# Side-chain replacements in a nanobody against an archaeal HEPN domain protein

The target was a HEPN domain-containing protein from Archaea.

Target sequence, possibly a single domain of the protein: MGSAQLAVENYAKAVIAYFRVPSWSHDPSGELLSLLGSIPADAQREAAELADIAKTLAPEHGRATYGEPERGLLPWEVYTRSDAERALELARAASRLTALILSKLGIDP

Starting nanobody (VHH), numbered sequentially rather than by an antibody scheme: QLQLVESGGGLVQAGGSMRLSCAASRNIGLYKMGWHRQAPGKQRELVAKIVAGVGFYADSVKGRFTISRDNTKNTVYLQMNSLKVEDTAVYYCAAYNLKTDRSYWGQGTQVTVSS

This is the structural model for those sequences.
């Protein structure tokens, strides 16, 4: 779901933006995870969850580019693509997580 | 190093229910958690994973299995209902460190479904 992915990408980047200029990556999860130590302890789990959602919905780099039909799904990636209702549910969760994290950083969304 | 210990397996009749538990040796809040299984003569397969409270399931178990996690107890659960003989397998708890890309596995617990 392209709209859900873009929304979650922007949510994760909003948290990153508190600390630095976000990269142009479509998958901000790695950058967000690198900042976990700078996030208040009572929001770190929420930030890790937001990163996991962002990774889950992000396009697969390299593999999507190659279009390989025998492309092995990572052990953790089976079944994600085919569930638009799950993508929407994840986007809603990401919205709530972002608001909570920003609030704990002192920013009212 | 993260340690995972599964429990709750055993023998159950087809149509029955069973709940597996996975106790982690440290805080699992930063880990992606899931359950895999390996039936005799088959490759290990993902059964369920949980992302931000949302469960994802193999087609063969959708509607029958439910994954949940309790971060205050560092425990992940797999509720298995309407069990079938085909569900017979060793079930493994797995954790994936999102930051390091490392995976950790439990020793496994046997689930045997009798007809």
């Amino acid at each position: 779901m392209g709209s859900a992915q873009l929304a979650v990408e922007n949510y994760a980047k909003a948290v990153i933006a508190y600390f630095r200029v976000p990269s142009w990556s479509h998958d901000p999860s790695g950058e967000l995870l690198s900042l976990l130590g700078s996030i208040p302890a009572d929001a770190q789990r929420e930030a890790a969850e937001l990163a996991d959602i962002a990774k889950t919905l992000a396009p697969e780099h390299g593999r999507a580019t190659y279009g390989e039909p025998e492309r092995g799904l990572l052990p953790w990636e089976v079944y994600t693509r085919s569930d638009a209702e799950r993508a929407l549910e994840l986007a809603r969760a990401a919205s709530r997580l972002t608001a909570l994290i920003l609030s704990k950083l002192g920013i009212d969304p | 190093q993260l340690q995972l210990v599964e429990s709750g397996g055993g023998l159950v009749q087809a149509g029955g229910s069973m709940r597996l538990s996975c106790a982690a040796s440290r805080n699992i809040g930063l880990y992606k958690m899931g359950w895999h299984r390996q039936a005799p003569g088959k490759q290990r397969e993902l059964v369920a994973k949980i992302v931000a409270g949302v469960g994802f399931y193999a087609d063969s178990v959708k509607g029958r299995f439910t994954i949940s996690r309790d971060n205050t107890k560092n425990t992940v659960y797999l509720q298995m209902n309407s069990l079938k003989v085909e569900d017979t397998a060793v079930y493994y708890c797995a954790a994936y460190n999102l930051k390091t890309d490392r995976s950790y596995w439990g020793q496994g617990t046997q689930v045997t479904v009798s007809s």

All structures and effects on binding described here were computed, and none was tested by experiment.

## 1. L98K

Lysine replaced L98 in the binder's CDR3, which had rested against target L33 and D52. Predicted affinity fell sharply relative to the parent sequence, the best design up to that point. The variant could not be placed reliably on the target, so its contacts were unknown. A flexible, charged side chain may have been a poor partner for the nonpolar L33, even with an aspartate nearby.

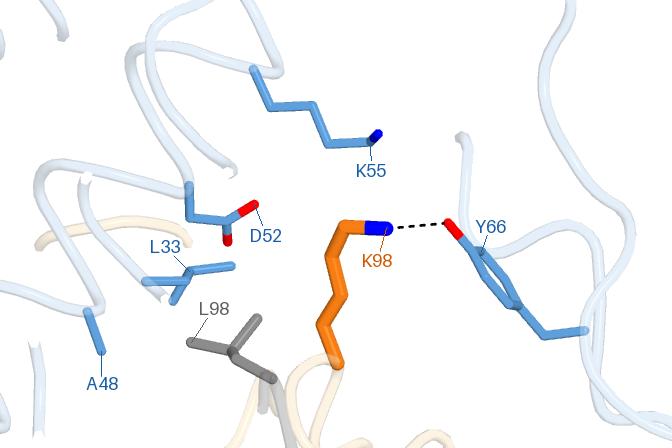
Binder L98K with target L33, A48, D52 and K55, showing the old side chain in gray, the new one in orange and target residues in blue. Only one of the repeated predictions is pictured each time, with dashes for its possible hydrogen bonds; a bond that most other predictions lack is treated as absent in the text.

## 2. F56N

F56 in the binder's CDR2, whose ring lay against target R86 and L90, became asparagine. The calculation strongly disfavored this replacement. No dependable model of the complex emerged, but a small amide probably could not supply the hydrophobic surface that suits a leucine and the aliphatic stem of an arginine.

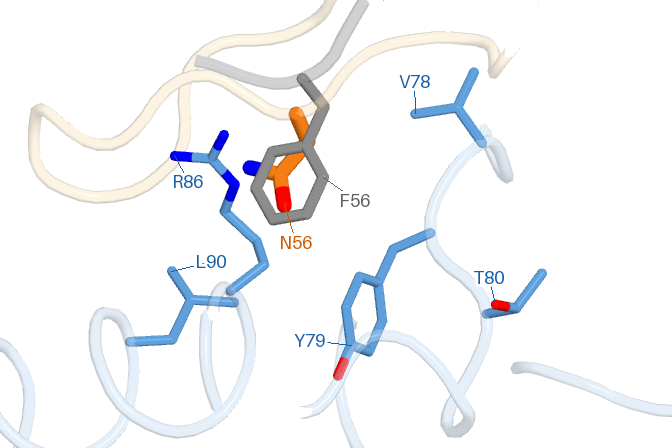
Binder F56N with target V78, Y79, R86 and L90.

## 3. L98Q

Glutamine took the place of binder L98, the neighbor of target L33 and D52. This variant was a poorer predicted binder, and its position on the target was uncertain. Because glutamine is neutral, the result suggested that lost nonpolar packing was costly here even without an added charge.

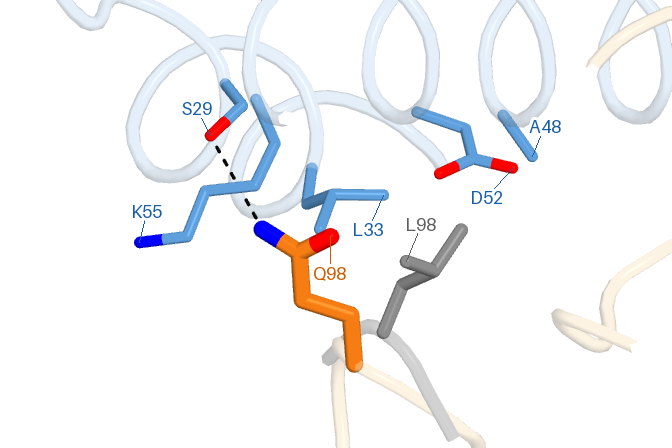
Binder L98Q with target S29, L33, A48 and D52.

## 4. K32Y

In the binder's CDR1, tyrosine replaced K32, which had formed a salt bridge with target D52 and leaned on target W76. The predicted effect was strongly negative. The complex was too uncertain to show why, although a rigid ring may have been hard to fit where the flexible lysine had lain.

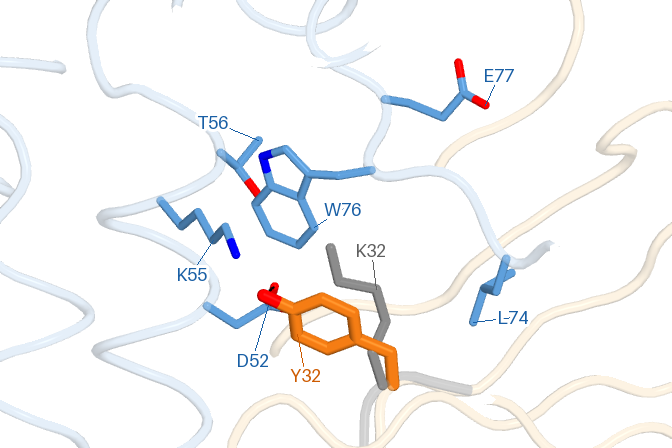
Binder K32Y with target D52, T56, W76 and E77.

## 5. L98I

Binder L98, in contact with target L33 and D52, was exchanged for its isomer isoleucine. The replacement was expected to hurt binding, and it yielded no trustworthy set of contacts. Hydrophobicity alone was apparently insufficient, perhaps because branching next to the backbone put the bulk in a less useful place.

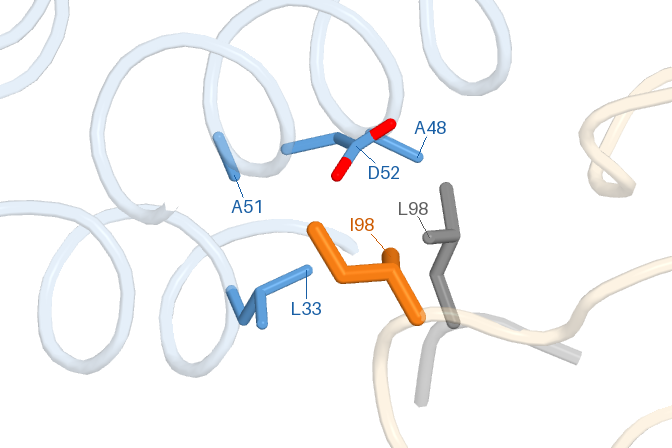
Binder L98I with target L33, A48, A51 and D52.

## 6. V51M

Methionine replaced V51 in the binder's CDR2, which had touched target D52, I53 and L90. Predicted affinity stayed about level, and the parent sequence was retained. M51 kept those neighbors and also reached target T56. Elsewhere, binder A52 met target E49, while binder L98 lost touch with target L33. The site seemed to accept a longer nonpolar chain, with gains and losses possibly cancelling.

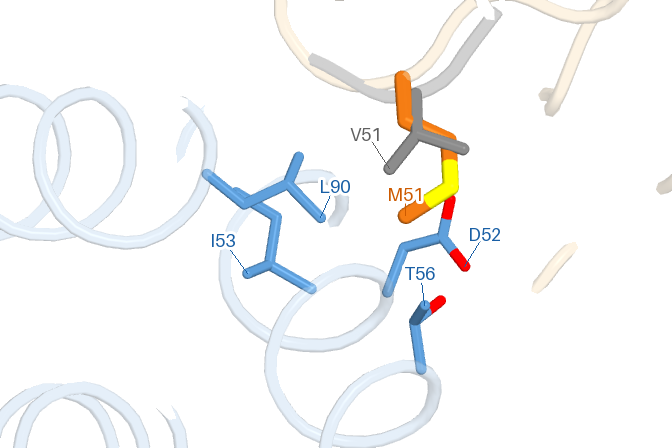
Binder V51M with target D52, I53, T56 and L90.

## 7. G55Q

G55 in the binder's CDR2, whose backbone hydrogen-bonded to target R86, became glutamine. The predicted effect was roughly neutral, so glycine stayed. Q55 only grazed R86 and no longer made the hydrogen bond, which suggested that this bond contributed little.

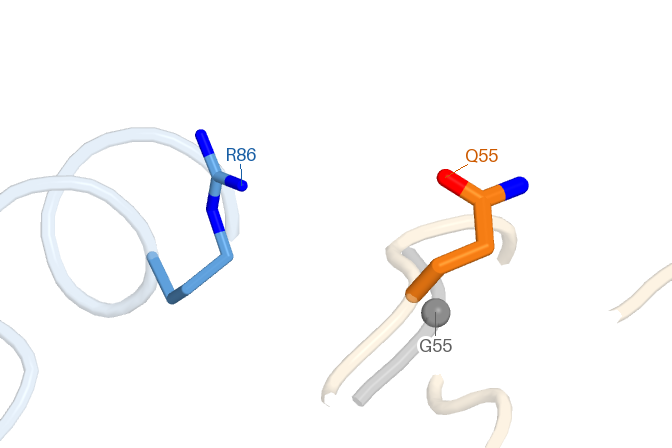
Binder G55Q with target R86.

## 8. G55W

Tryptophan was placed at binder G55, the source of the backbone hydrogen bond to target R86. The result was a much poorer predicted binder with no well-defined placement. Since glutamine had been tolerated, the bulk of the indole ring was a likelier cause than the loss of glycine itself.

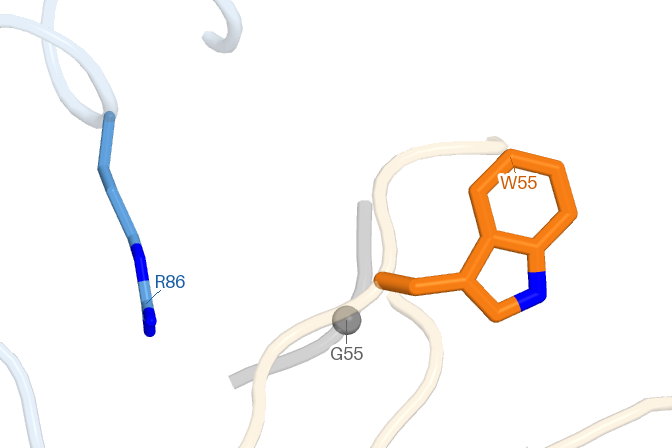
Binder G55W with target R86.

## 9. K32S

Serine replaced binder K32, which had paired with target D52 and lain against target W76. The calculation showed no clear preference, and the parent sequence stood.

S32 made only marginal contact with D52. Binder V51 and F56 gained packing with target T56 and Y79, respectively, while binder L46 and V54 parted from target W76 and E89. Binder K49 also lost its hydrogen bond to the W76 backbone. The salt bridge thus appeared dispensable, pointing to size or shape as the earlier problem with tyrosine.

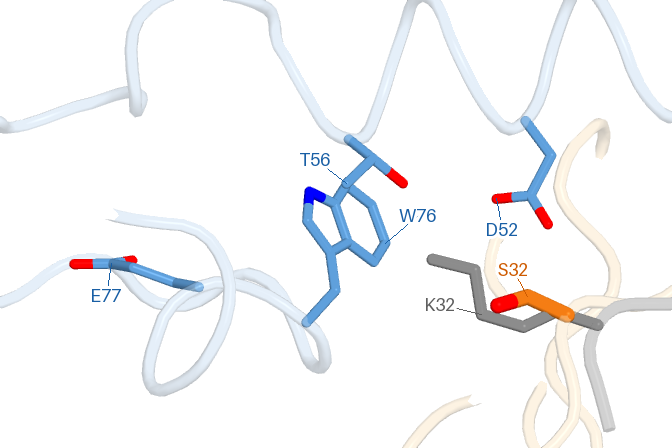
Binder K32S with target D52, T56, W76 and E77.

## 10. F56D

Binder F56, packed against target R86 and L90, was changed to aspartate. Predicted affinity fell, and the arrangement of the complex was left in doubt. Attraction to R86 might explain why the penalty was milder than with asparagine, but neither small polar residue seemed able to stand in for hydrophobic packing.

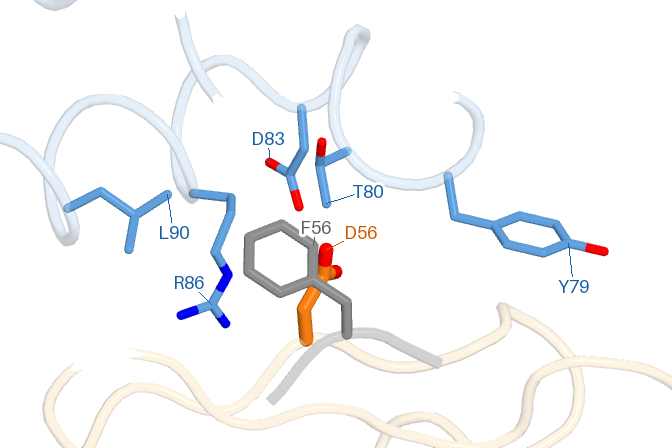
Binder F56D with target Y79, D83, R86 and L90.

## 11. L98Y

Tyrosine replaced binder L98 at its contact with target L33 and D52. Predicted affinity rose, and L98Y entered the parent sequence.

Y98 retained the leucine's neighbors, extended to target A48 and hydrogen-bonded to D52. Binder L30 also met target Q44, while binder V51 lost contact with target L90. Tyrosine probably suited this mixed patch because it offered a broad ring to the nonpolar residues along with a hydrogen bond donor for the aspartate.

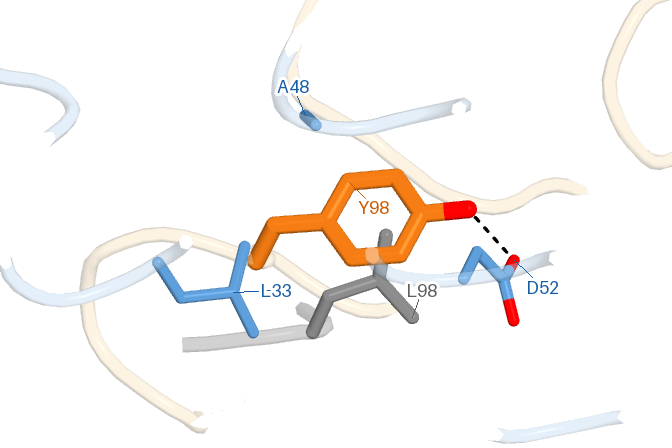
Binder L98Y with target L33, A48 and D52.

## 12. G55I

With Y98 in place, isoleucine replaced binder G55, whose backbone still bonded to target R86. This was expected to hurt binding severely. No credible bound arrangement was obtained. Like tryptophan, the β-branched isoleucine may have crowded or strained CDR2 in a way that the more flexible glutamine avoided.

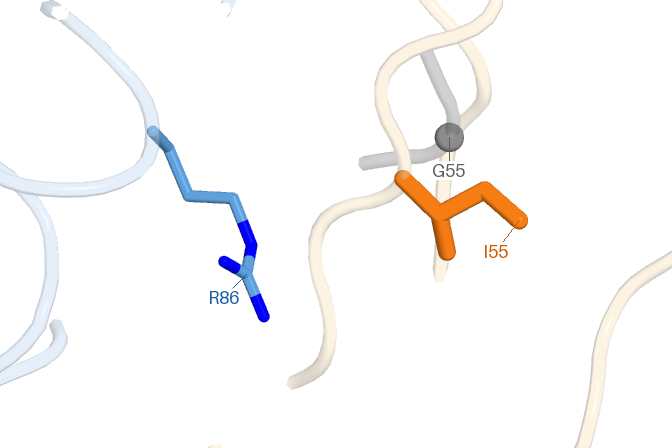
Binder G55I with target R86.

## 13. F56L

Leucine replaced binder F56, the aromatic partner of target R86 and L90. The calculation favored this variant, and F56L was carried forward alongside L98Y.

L56 packed against the same residues. Binder V51 regained its contact with target L90, and binder G55 lost its backbone hydrogen bond to R86. Taken with the asparagine and aspartate results, this implied a need for hydrophobic character rather than aromaticity, with the smaller leucine perhaps letting CDR2 settle more comfortably.

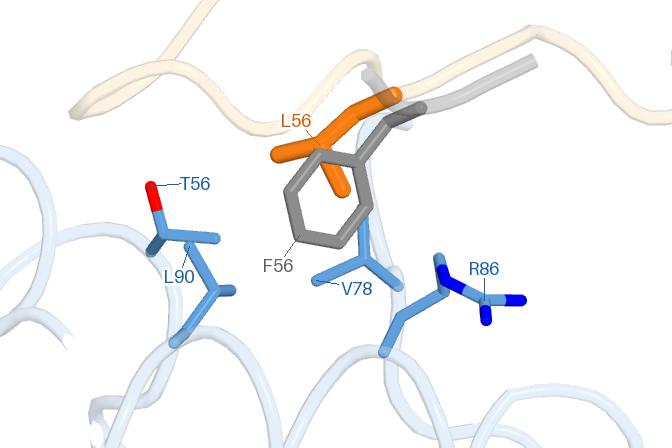
Binder F56L with target T56, V78, R86 and L90.

## 14. K49R

Arginine replaced K49 in the binder's CDR2, which in the current parent sequence simply rested against target W76. The predicted effect was positive, and the replacement was kept.

R49 stayed against W76, formed a salt bridge with target D52, and hydrogen-bonded to target T56 and the W76 backbone. Target E49 gained packing from binder V51 and a hydrogen bond from the backbone of binder A52, and binder K99 reached target L36. Meanwhile, binder K32 gave up its salt bridge and packing with D52, and V51 again left target L90. Since the charge was unchanged, the benefit likely came from the reach of arginine's guanidinium group and its ability to engage several acceptors at once.

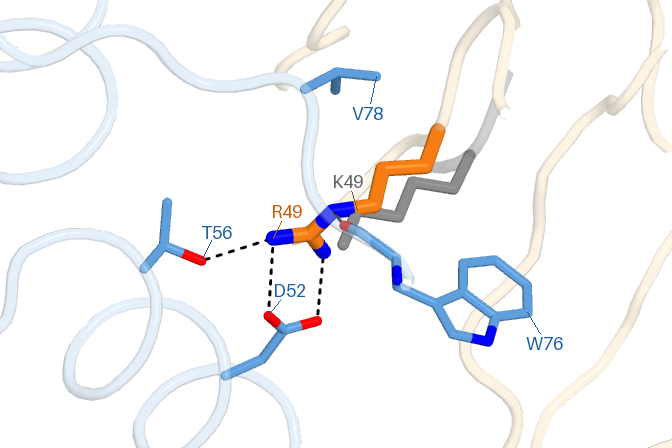
Binder K49R with target D52, T56, W76 and V78.

## 15. Y98A

Binder Y98, which now lay against target A48 and D52 and hydrogen-bonded to the latter, became alanine. The variant was a poorer predicted binder, so tyrosine remained.

A98 only brushed target L33. Binder K32 recovered its salt bridge and packing with D52, but binder V51 and K99 lost their respective contacts with target E49 and L36. A methyl group was presumably too short to cover the patch, and it could not replace the hydrogen bond.

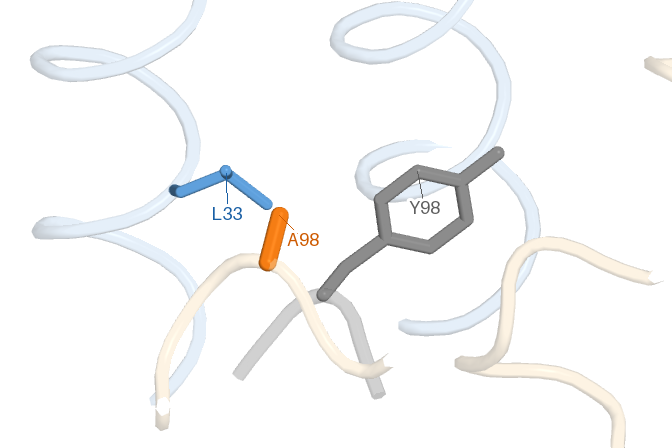
Binder Y98A with target L33, the old binder being superimposed on the new pose.

## 16. S103T

Threonine replaced S103 in the binder's CDR3, which had made glancing contact with target L73. Predicted affinity was essentially unchanged, and the replacement was not adopted. T103 had no persistent partner on the target, consistent with a peripheral position where an extra methyl group mattered little.

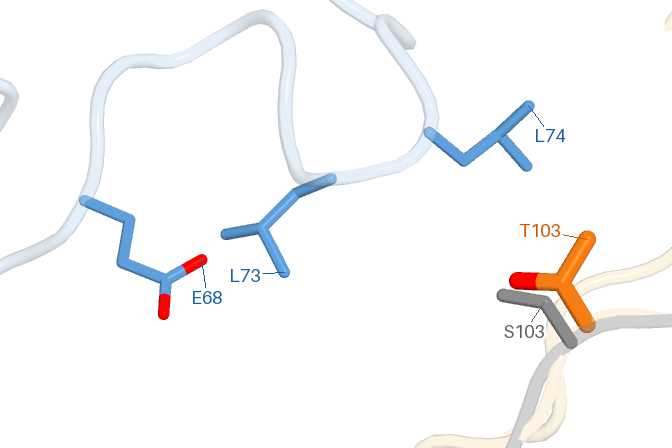
Binder S103T with target E68, L73 and L74.

## 17. A58I

A58 in the binder's CDR2, which scarcely reached target V78, became isoleucine. This was expected neither to help nor to hurt, and alanine was retained. I58 still only skimmed V78, so the added nonpolar bulk probably found little to pack against.

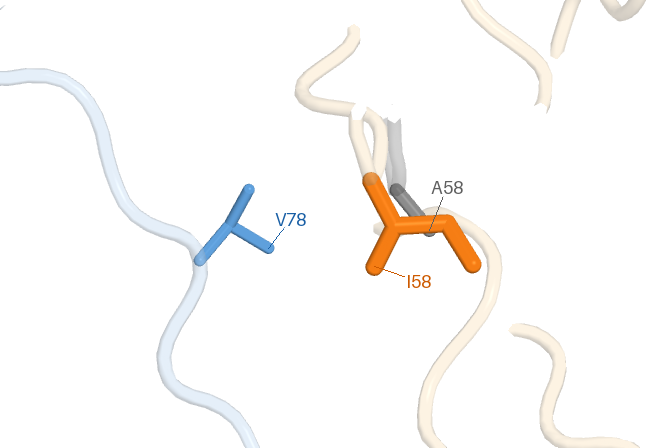
Binder A58I with target V78.

## The overall best design

The best design combined K49R, F56L and L98Y, and it was a far better predicted binder than the starting nanobody.

Final sequence: QLQLVESGGGLVQAGGSMRLSCAASRNIGLYKMGWHRQAPGKQRELVARIVAGVGLYADSVKGRFTISRDNTKNTVYLQMNSLKVEDTAVYYCAAYNYKTDRSYWGQGTQVTVSS

Its interface was modeled with confidence. Target W76, in a loop, was surrounded by binder K32, H36, L46, R49, A94 and Y96, while target D52, in a helix, met binder R49, V51 and Y98. In the binder's framework, L46 also touched target E77 and V78, and K62 formed a salt bridge with target D83.

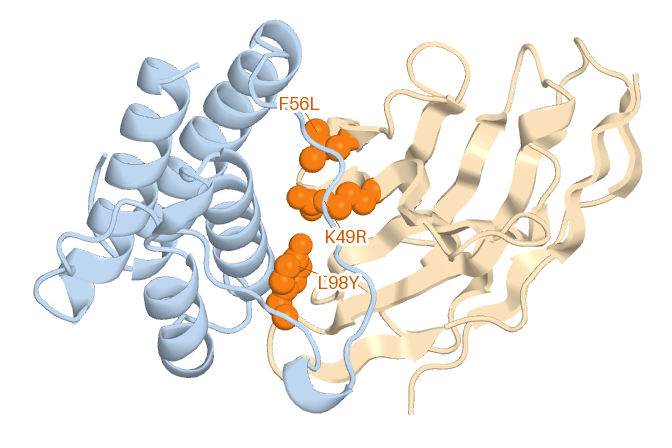
The whole final complex, with the target in pale blue, the binder in pale orange and the side chains changed by K49R, F56L and L98Y as orange spheres.

## What the predictions favored for this target

The predictions favored a binder that enclosed target W76 and gave target D52 both packing and polar partners. On the binder, this meant arginine at position 49 to link target D52, T56 and W76, and tyrosine at 98 to cover target A48 while hydrogen-bonding to D52. Position 56 called for a hydrophobic side chain against target R86, with leucine preferred to phenylalanine, while position 51 accepted valine or methionine.

The calculation disfavored asparagine or aspartate at binder position 56, tryptophan or isoleucine at 55, tyrosine at 32, and lysine, glutamine, isoleucine or alanine at 98. Serine at 32, glutamine at 55 and the larger side chains tried at the peripheral positions 58 and 103 were tolerated but brought no predicted gain.